The binder, an antibody Fv, covers a surface of strands, helices and loops on an ABM domain-containing protein from the Terrabacteria group, where aromatic and aliphatic side chains lie beside charged ones. All structures and binding effects here, however believable, are computed rather than measured.

Target: MSVVKINAIHVPEGKGPELEQASRPVPTRWTPGFEGFQLLRPVKGDDRYFVVTTWATEEDYRNWRDGKAGEHHGGDRRPVATGADLLEFETVEF

Starting design: VH: EVQLVESGGGLVQPGGSLRLSCVASGLTIGPYAMSWVRQAPGKGLEWVSAISGYEGYTYYSDSVKGRFTISRDSSMNTLYLQMDSLRVEDTAVYFCARNNAQALFIFLLLENGLAYWGQGTLVTVSS VL: QSVVTQPPSVSAAPGQKVTISCSGGSFNIGSFSVSWYQQLPGTAPKLLIYDNNIRRSGIPDRFSGSKSGTSATLDITGLQTGDEADYYCGTADIFEIRGVFGGGTKLTVL

Predicted complex (target, then binder):
Amino acid sequence: MSVVKINAIHVPEGKGPELEQASRPVPTRWTPGFEGFQLLRPVKGDDRYFVVTTWATEEDYRNWRDGKAGEHHGGDRRPVATGADLLEFETVEF
Amino acid sequence: EVQLVESGGGLVQPGGSLRLSCVASGLTIGPYAMSWVRQAPGKGLEWVSAISGYEGYTYYSDSVKGRFTISRDSSMNTLYLQMDSLRVEDTAVYFCARNNAQALFIFLLLENGLAYWGQGTLVTVSS
Amino acid sequence: QSVVTQPPSVSAAPGQKVTISCSGGSFNIGSFSVSWYQQLPGTAPKLLIYDNNIRRSGIPDRFSGSKSGTSATLDITGLQTGDEADYYCGTADIFEIRGVFGGGTKLTVL
């Protein structure tokens, strides 16, 4: 079960192509647990770009977010808060 | 011990050049975004430039674009700022900083904060 | 002048609470996470809060951050004389694809 994190970004009119070029993915081999990246261009319903990242586990996401602060930590050293405007999902497997 | 140490500052005349170095020890810079941030005497913080992880995409504030070049040598764990066509307005303490997270996307370089800072190197541009 | 604004100064007595605001727009705070930095006199900045409200390891829980819309705040409770410093918010700005800091807030503990 993967976890998905989405950041919604307001982009000025005409700046979309520049954002898209600047958002080229980096090689993932040095980011533990990172599974994928999508940049979603708005079409209808919302004017924001969505930056979508997929992680093997919540812990992998948190280790990345926190600069590997939890690399030697046990399960009892969890971050105390999450970003309030971050959209968070789990994938459903059938 | 985690440390970032800047060097290469000094006194230079307008139109001159300097190259700043930032050597990291006790932490890896290769996969992380790195930034230069400056602070003019008695003023606030101003972001100057950033470079992404291994791909090396570079970003500059409008005030330095075309005059400054950020670069990195991951094998020496060192960040550079080449400063050309220096102006009096470039007078500041220059800090090297590393992002809190591995940067995956260039425009998100500053979102997770600048977790590690050097103590700065002074650049004075004066006639 | 920064596209992200902070009050130039705030003050309160020891033991009290202060709130430092950071105001911007859709292309910076409205889109990107906010971080907070403390700068003691003569020193480099120190990261306190990142990702809007996450305290860096080792930062006391009397420091807290929040974000709503295009504004962010740093709350400091139980003020101590050692909290006297300049405080900066930082974020990204998509319009120029750059990092930005607020203008800074000097905290005085009276």
């Amino acid at each position: 079960m993967s976890v998905v994190k989405i950041n919604a970004i307001h982009v000025p009119e005409g700046k979309g192509p520049e954002l898209e070029q600047a958002s080229r993915p980096v090689p993932t081999r040095w980011t533990p647990g990172f599974e994928g990246f999508q940049l979603l261009r708005p079409v209808k319903g919302d004017d924001r770009y969505f930056v979508v990242t997929t992680w093997a586990t919540e812990e992998d996401y948190r280790n990345w977010r926190d600069g590997k602060a939890g690399e030697h930590h046990g399960g009892d050293r969890r971050p105390v808060a999450t970003g309030a405007d971050l959209l968070e999902f789990e994938t459903v497997e059938f | 011990e985690v440390q970032l140490v800047e060097s290469g500052g000094g006194l230079v005349q307008p139109g001159g050049s300097l190259r700043l170095s930032c050597v990291a020890s006790g932490l890896t810079i290769g996969p992380y975004a790195m930034s230069w941030v400056r602070q003019a005497p008695g003023k606030g913080l101003e972001w100057v430039s950033a470079i992404s992880g291994y791909e090396g995409y570079t970003y500059y504030s409008d005030s330095v674009k075309g005059r400054f070049t950020i670069s990195r040598d991951s094998s020496m764990n060192t960040l550079y700022l080449q400063m050309d066509s220096l102006r009096v307005e470039d007078t500041a303490v220059y800090f090297c900083a590393r992002n809190n997270a591995q940067a995956l996307f260039i425009f998100l370089l500053l979102e997770n904060g600048l977790a590690y800072w050097g103590q700065g190197t002074l650049v004075t541009v004066s006639s | 002048q920064s596209v992200v604004t902070q009050p130039p100064s705030v003050s309160a007595a020891p033991g009290q609470k202060v709130t430092i605001s950071c105001s911007g727009g859709s292309f910076n705070i409205g889109s990107f996470s906010v971080s907070w930095y403390q700068q003691l006199p003569g020193t480099a900045p120190k990261l306190l809060i990142y990702d809007n409200n996450i305290r860096r390891s080792g930062i006391p829980d009397r420091f807290s951050g929040s974000k709503s819309g295009t504004s962010a705040t740093l709350d400091i409770t139980g003020l101590q004389t050692g909290d006297e410093a300049d405080y900066y918010c930082g974020t990204a700005d998509i319009f120029e694809i750059r990092g930005v800091f607020g203008g800074g807030t000097k905290l005085t503990v009276l």

Numbering is sequential along each chain. Each trial mutates the working design, the best so far, and is compared with it.

## Trial 1

Heavy-chain R98N/N100Y accompanies light-chain S31H/I54T. Arg98 has no steady contact, Asn100 grazes target Arg65 to Gly67, Ser31 touches Ile9 and hydrogen-bonds to the His10 backbone, and Ile54 rests on Arg65.

The variant ranks lower. The binder shifts, His31 packs without the hydrogen bond, and Thr54 leaves Arg65; either loss could matter.

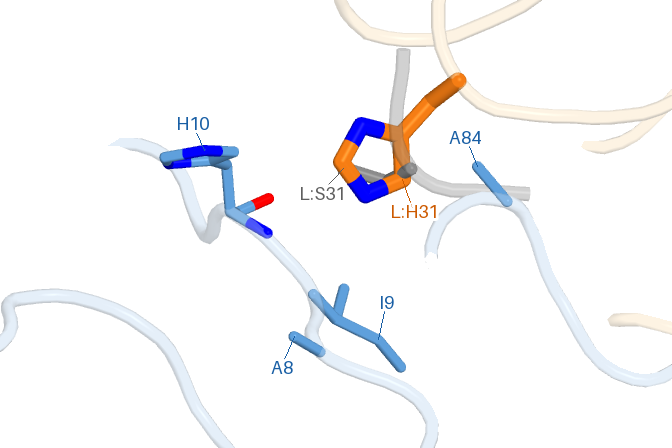
Light-chain S31H near target Ile9, His10 and Ala84, with the old side chain gray, the new orange and target residues blue. Here and below, any dashes link polar atoms that lie close in one sampled model; the description keeps to bonds found in a majority of the models.

## Trial 2

Heavy-chain A101E/F105I/N112W joins light-chain F27V. Ala101 contacts target Trp64, Phe105 covers Phe37, Val51 and Thr53, Asn112 brushes Trp64 and Arg65, and Phe27 spans His10 to Pro12.

This is predicted to be severely damaging. No reliable structure emerges, so the cause remains open.

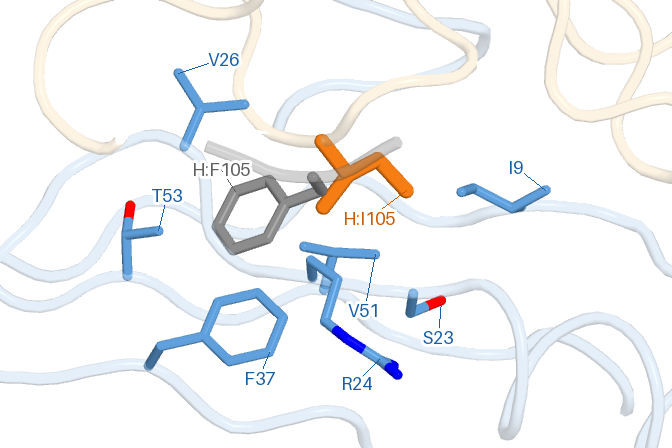
Heavy-chain F105I with target Phe37, Val51 and Thr53.

## Trial 3

Heavy-chain Y54G/A101G removes side chains lying against target Trp30 and Trp64, respectively.

The ranking hardly moves. Both glycines only skim the target, suggesting that these contacts are dispensable at this stage.

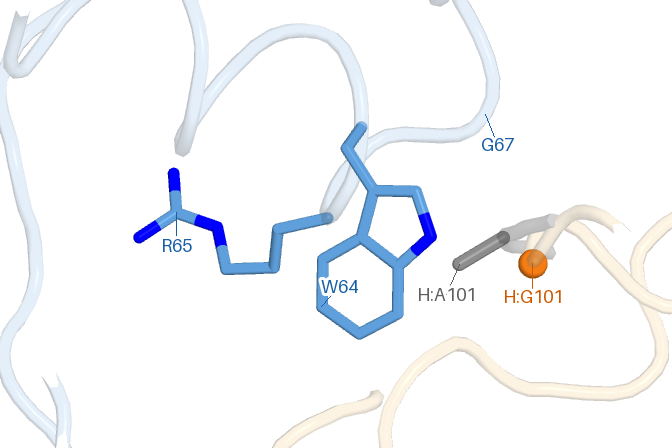
Heavy-chain A101G beside target Trp64, Arg65 and Gly67.

## Trial 4

Heavy-chain P31Y/Y32H alters residues that graze target Trp30 and Gly67, respectively.

The modelled interaction is essentially unchanged. Tyr31 stays marginal and His32 finds no steady partner, as might be expected at the interface's edge.

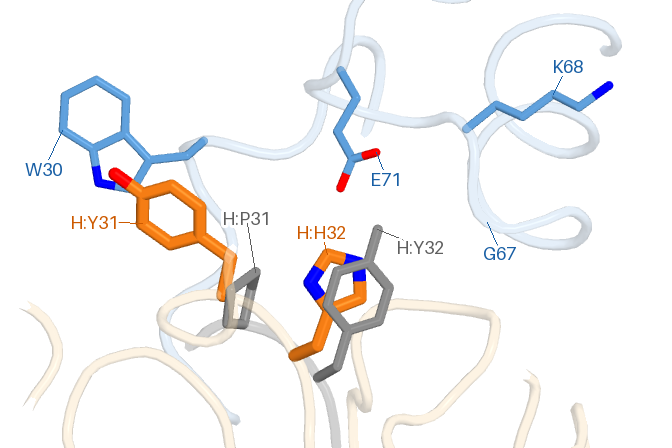
Heavy-chain P31Y/Y32H near target Trp30 and Gly67.

## Trial 5

Heavy-chain Y32I is paired with light-chain F32Y. Tyr32 brushes target Gly67, while Phe32 leans on Ile9.

The pair is inferior by the score, and its placement is uncertain. A hydroxyl might suit nonpolar Ile9 poorly, but either mutation could be responsible.

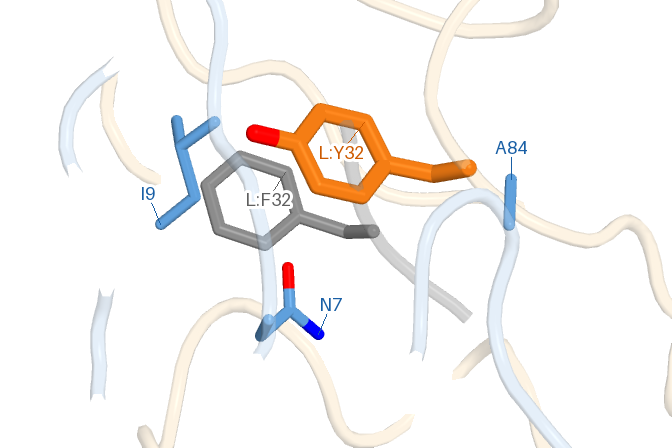
Light-chain F32Y with target Asn7, Ile9 and Ala84.

## Trial 6

Heavy-chain A101K and light-chain F27W enlarge residues touching target Trp64 and His10 to Pro12, respectively.

The modelled interaction gets weaker. Crowding is conceivable, though there is no dependable structure to show it.

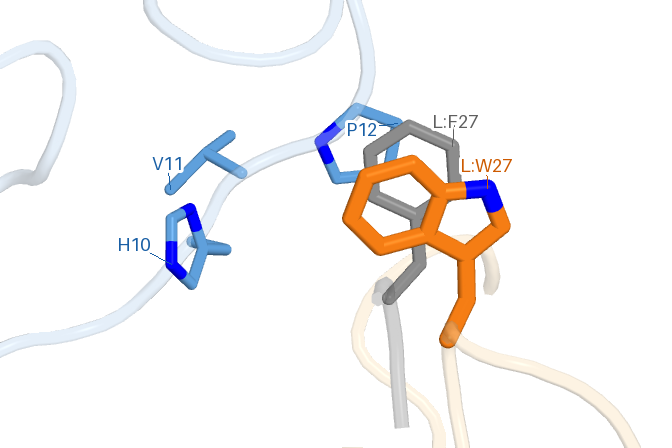
Light-chain F27W against target His10, Val11 and Pro12.

## Trial 7

Heavy-chain N100R/A101G/I106F comes with light-chain S31G. Asn100 skims target Arg65 to Gly67, Ala101 meets Trp64, Ile106 meets Ala22, and Ser31 holds Ile9 and the His10 backbone.

The design ranks far lower, with no trustworthy arrangement. Since A101G was tolerated in trial 3, suspicion leans toward the other mutations.

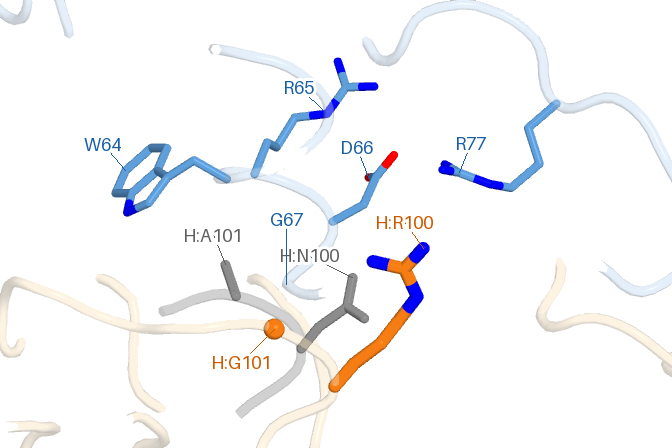
Heavy-chain N100R/A101G near target Trp64, Arg65 and Asp66.

## Trial 8

Light-chain S31I/S57A removes two hydroxyls. Ser31 touches target Ile9 and bonds to the His10 backbone; Ser57 only approaches Arg77.

Predicted binding gets much weaker. New contacts cannot be assigned, but isoleucine's side chain cannot hydrogen-bond, a plausible cost.

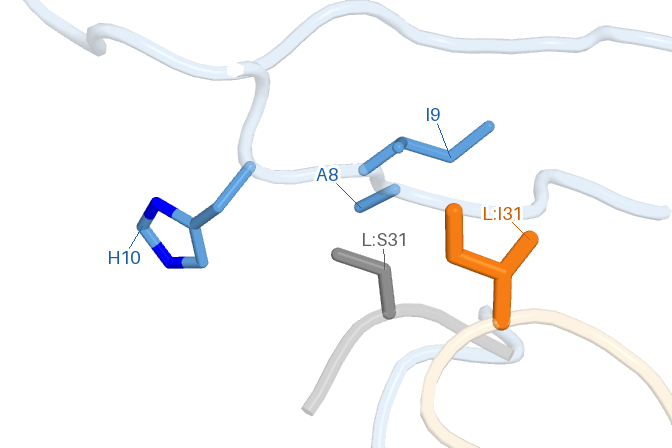
Light-chain S31I beside target Ala8, Ile9 and His10.

## Trial 9

In heavy-chain A33G/F107L, Ala33 starts without a steady partner, while Phe107 lies on target Leu19 and Ser23.

The pair ranks higher and becomes the working design. Gly33 makes no steady contact, but Leu107 packs against Ala22 and forms a backbone-to-backbone hydrogen bond with it. Heavy-chain Leu108 also reaches Trp64. The smaller leucine may let the loop settle against the helix, although A33G could contribute.

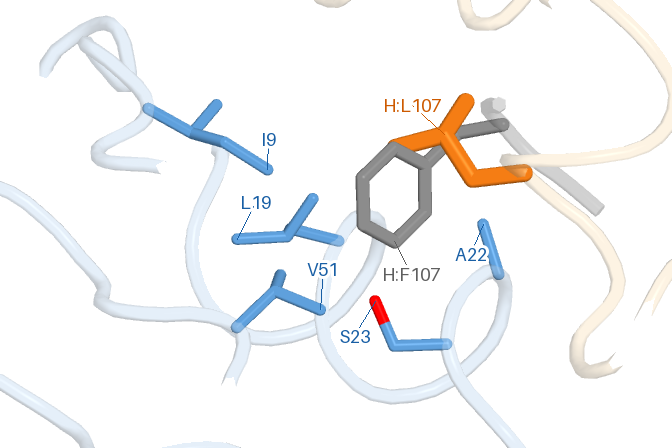
Heavy-chain F107L near target Leu19, Ala22 and Ser23.

## Trial 10

Heavy-chain Y54G/A101G returns on the new background. Tyr54 now covers target Pro27 to Arg29, and Ala101 touches Trp64 and Arg65.

This time the pair is predicted to be damaging. Gly54 loses steady contact and Gly101 keeps only a glancing one. The side chains apparently contribute more than in trial 3: a mutation's cost depends on its background.

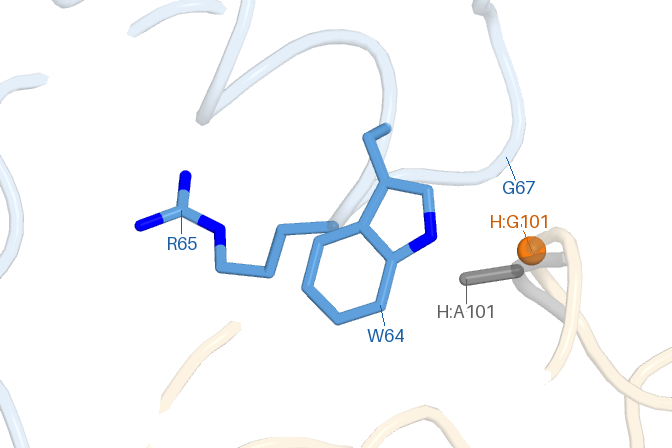
Heavy-chain A101G with target Trp64, Arg65 and Gly67.

## Trial 11

Heavy-chain N100Q accompanies light-chain S31N. Asn100 hydrogen-bonds to the target's Arg65 backbone, and Ser31 to the His10 backbone while touching Ile9.

The modelled interaction gets stronger, and both mutations are kept. Gln100 packs on Asp66, while Asn31 retains its predecessor's contacts and adds packing against His10. Slightly longer polar side chains may fill these sites better.

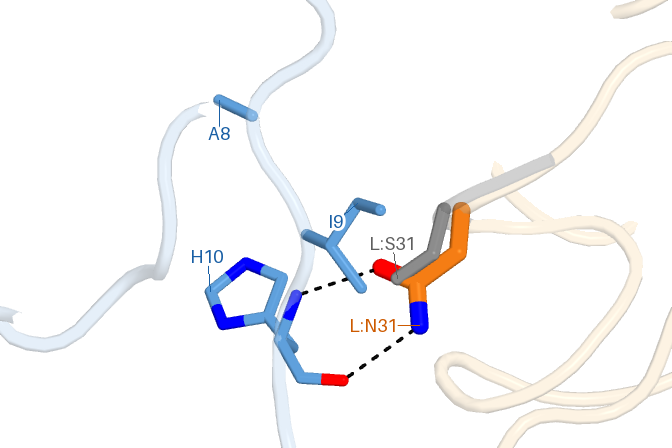
Light-chain S31N against target Ile9 and His10.

## Trial 12

Heavy-chain S52N/Y54H joins light-chain Y50E/I54F. Ser52 grazes target Val26 and Tyr54 contacts Trp30. Light-chain Tyr50 and Ile54 rest on Arg65, with Tyr50 also hydrogen-bonding to Asp66.

The result is far inferior by the score. The heavy-chain replacements keep their partners, but Glu50 and Phe54 turn to Arg78. Glu50's new salt bridge there seems not to compensate for leaving Arg65 and Asp66.

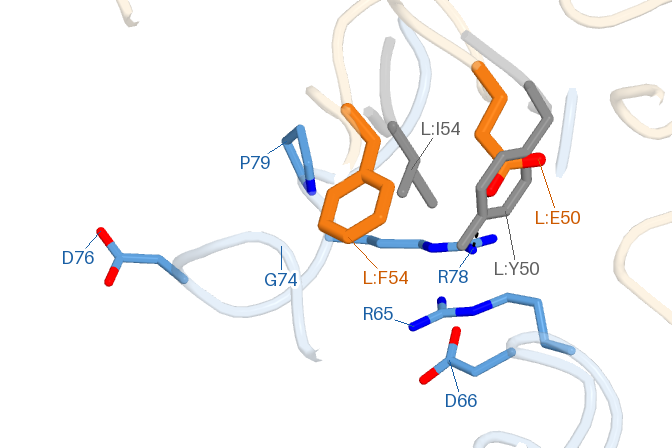
Light-chain Y50E/I54F among target Arg65, Asp66 and Arg78.

## Trial 13

Heavy-chain E55M and light-chain F27L replace residues touching target Pro27 and His10 to Pro12, respectively.

The variant ranks lower. Met55 adds Val26, but Leu27 retains only Pro12, and light-chain Ile94 loses Leu19. Phenylalanine's flat ring probably fits this loop better.

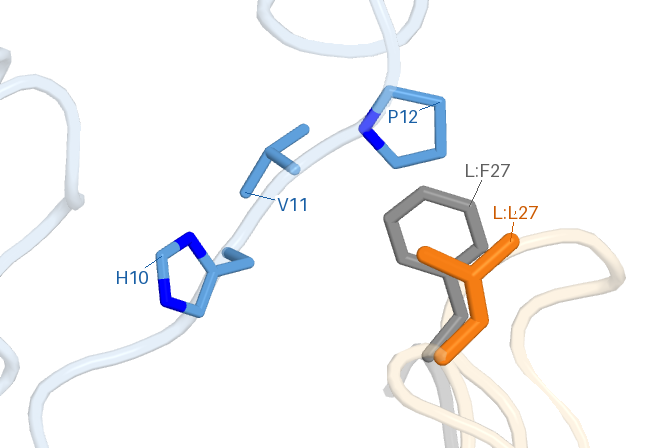
Light-chain F27L beside target His10, Val11 and Pro12.

## Trial 14

Heavy-chain Y54R/F105G removes two aromatics: Tyr54 on target Trp30, and Phe105 on Ser23, Phe37 and Val51.

The pair is predicted to be tolerated, with little change. Both replacements merely skim the target, while light-chain Ile94 gains Ile9. The contacts do not explain why losing so much packing costs so little.

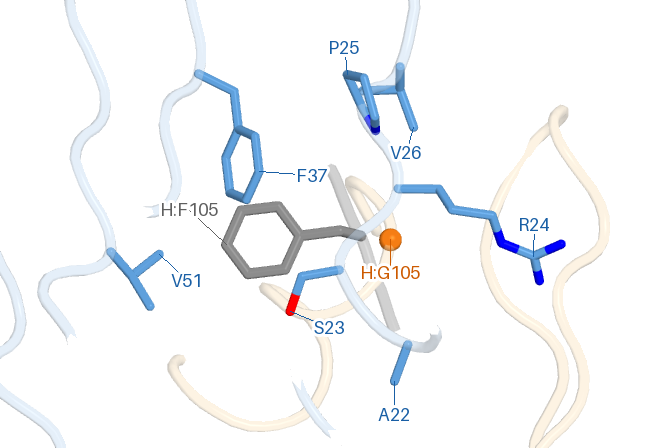
Heavy-chain F105G near target Ser23, Phe37 and Val51.

## Trial 15

Heavy-chain G56D/Q100N comes with light-chain N31G/I97G. Gly56 has no steady partner, Gln100 touches target Asp66, Asn31 holds Ile9 and His10, and Ile97 lies on Glu18 and Ala22.

The ranking falls steeply. Asn100 regains the Arg65 backbone, but the new glycines surrender the His10 hydrogen bond and the helix packing, likely the main costs.

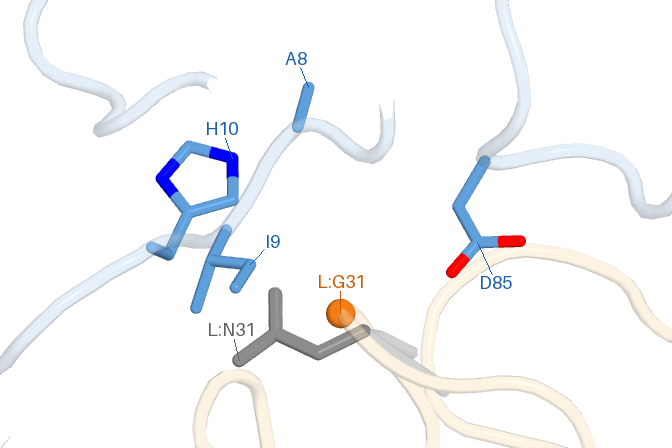
Light-chain N31G with target Ile9, His10 and Asp85.

## Trial 16

Heavy-chain L104A/F105N accompanies light-chain Y50R/I54L. Leu104 contacts target Thr31, Phe34, Trp55 and Trp64 and bonds to Val26 through its backbone; Phe105 covers Ser23, Phe37 and Val51. Tyr50 holds Arg65 and Asp66, and Ile54 touches Arg65.

Predicted binding weakens. Ala104 loses the aromatic cluster, whereas Asn105 and Leu54 retain contact. Arg50 forms a salt bridge with Asp66 but sits near positive Arg65. Lost burial and repulsion may both contribute.

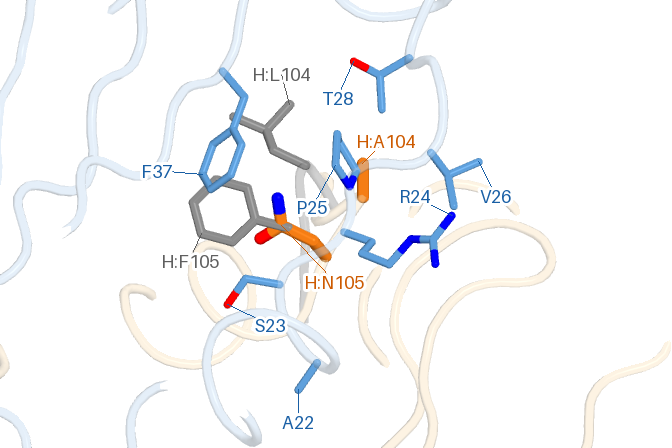
Heavy-chain L104A/F105N near target Ser23, Val26 and Phe37.

## Trial 17

Heavy-chain Q102E/A103G/E111A joins light-chain S26V. Gln102 hydrogen-bonds to target Thr31 and, through its backbone, Trp64. Ala103 grazes Val26, Glu111 grazes Asn7, and Ser26 has no steady partner.

The set is superior by the score and is kept. Glu102 preserves both bonds and adds packing on Thr31, while Val26 of the light chain reaches His10. Gly103 and Ala111 make little or no contact. The added packing may explain the gain, though no mutation is isolated.

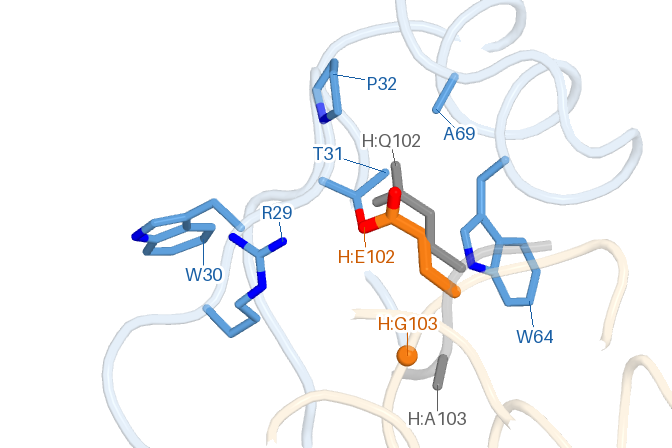
Heavy-chain Q102E/A103G near target Trp30, Thr31 and Trp64.

## What the target asks for

The best design carries heavy-chain A33G/N100Q/Q102E/A103G/F107L/E111A and light-chain S26V/S31N. It ranks far above the start, with a confidently predicted interface.

Final design: VH: EVQLVESGGGLVQPGGSLRLSCVASGLTIGPYGMSWVRQAPGKGLEWVSAISGYEGYTYYSDSVKGRFTISRDSSMNTLYLQMDSLRVEDTAVYFCARNQAEGLFILLLLANGLAYWGQGTLVTVSS VL: QSVVTQPPSVSAAPGQKVTISCSGGVFNIGNFSVSWYQQLPGTAPKLLIYDNNIRRSGIPDRFSGSKSGTSATLDITGLQTGDEADYYCGTADIFEIRGVFGGGTKLTVL

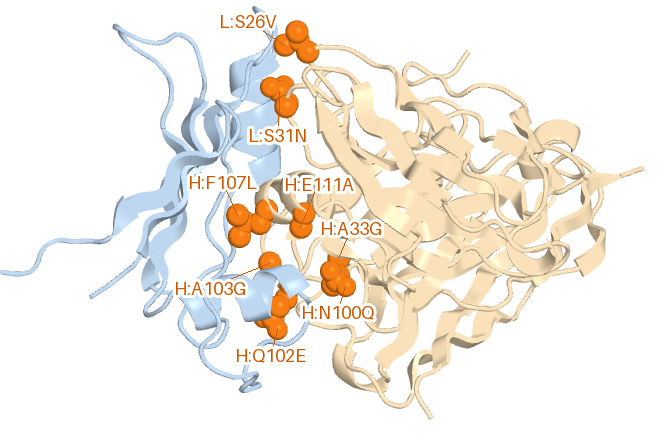
The final complex, with the target pale blue, the binder pale orange and mutated side chains as orange spheres.

The predictions favor aliphatic heavy-chain side chains on the target's hydrophobic center: Leu104, Ile106 and Leu107 end up around Phe37, Leu110 on Val51, and Ala101 and Leu107 on Trp64. Alongside, polar Gln100 bonds to the Arg65 backbone and Glu102 to Thr31.

On the light chain, they favor phenylalanine at position 27 over the target's His10 to Pro12, and a small hydrogen-bonding residue at 31. Tyr50 and Ile54 hold Asp66 and Arg65, while nonpolar Ile94, Phe95 and Ile97 cover Pro12 and the adjoining helix.

Because mutations came in groups, the cautions are inferences. The predictions disfavor resizing light-chain Phe27, losing the His10 backbone bond, charging light-chain position 50, and stripping the side chains of light-chain Ile97 or heavy-chain Leu104.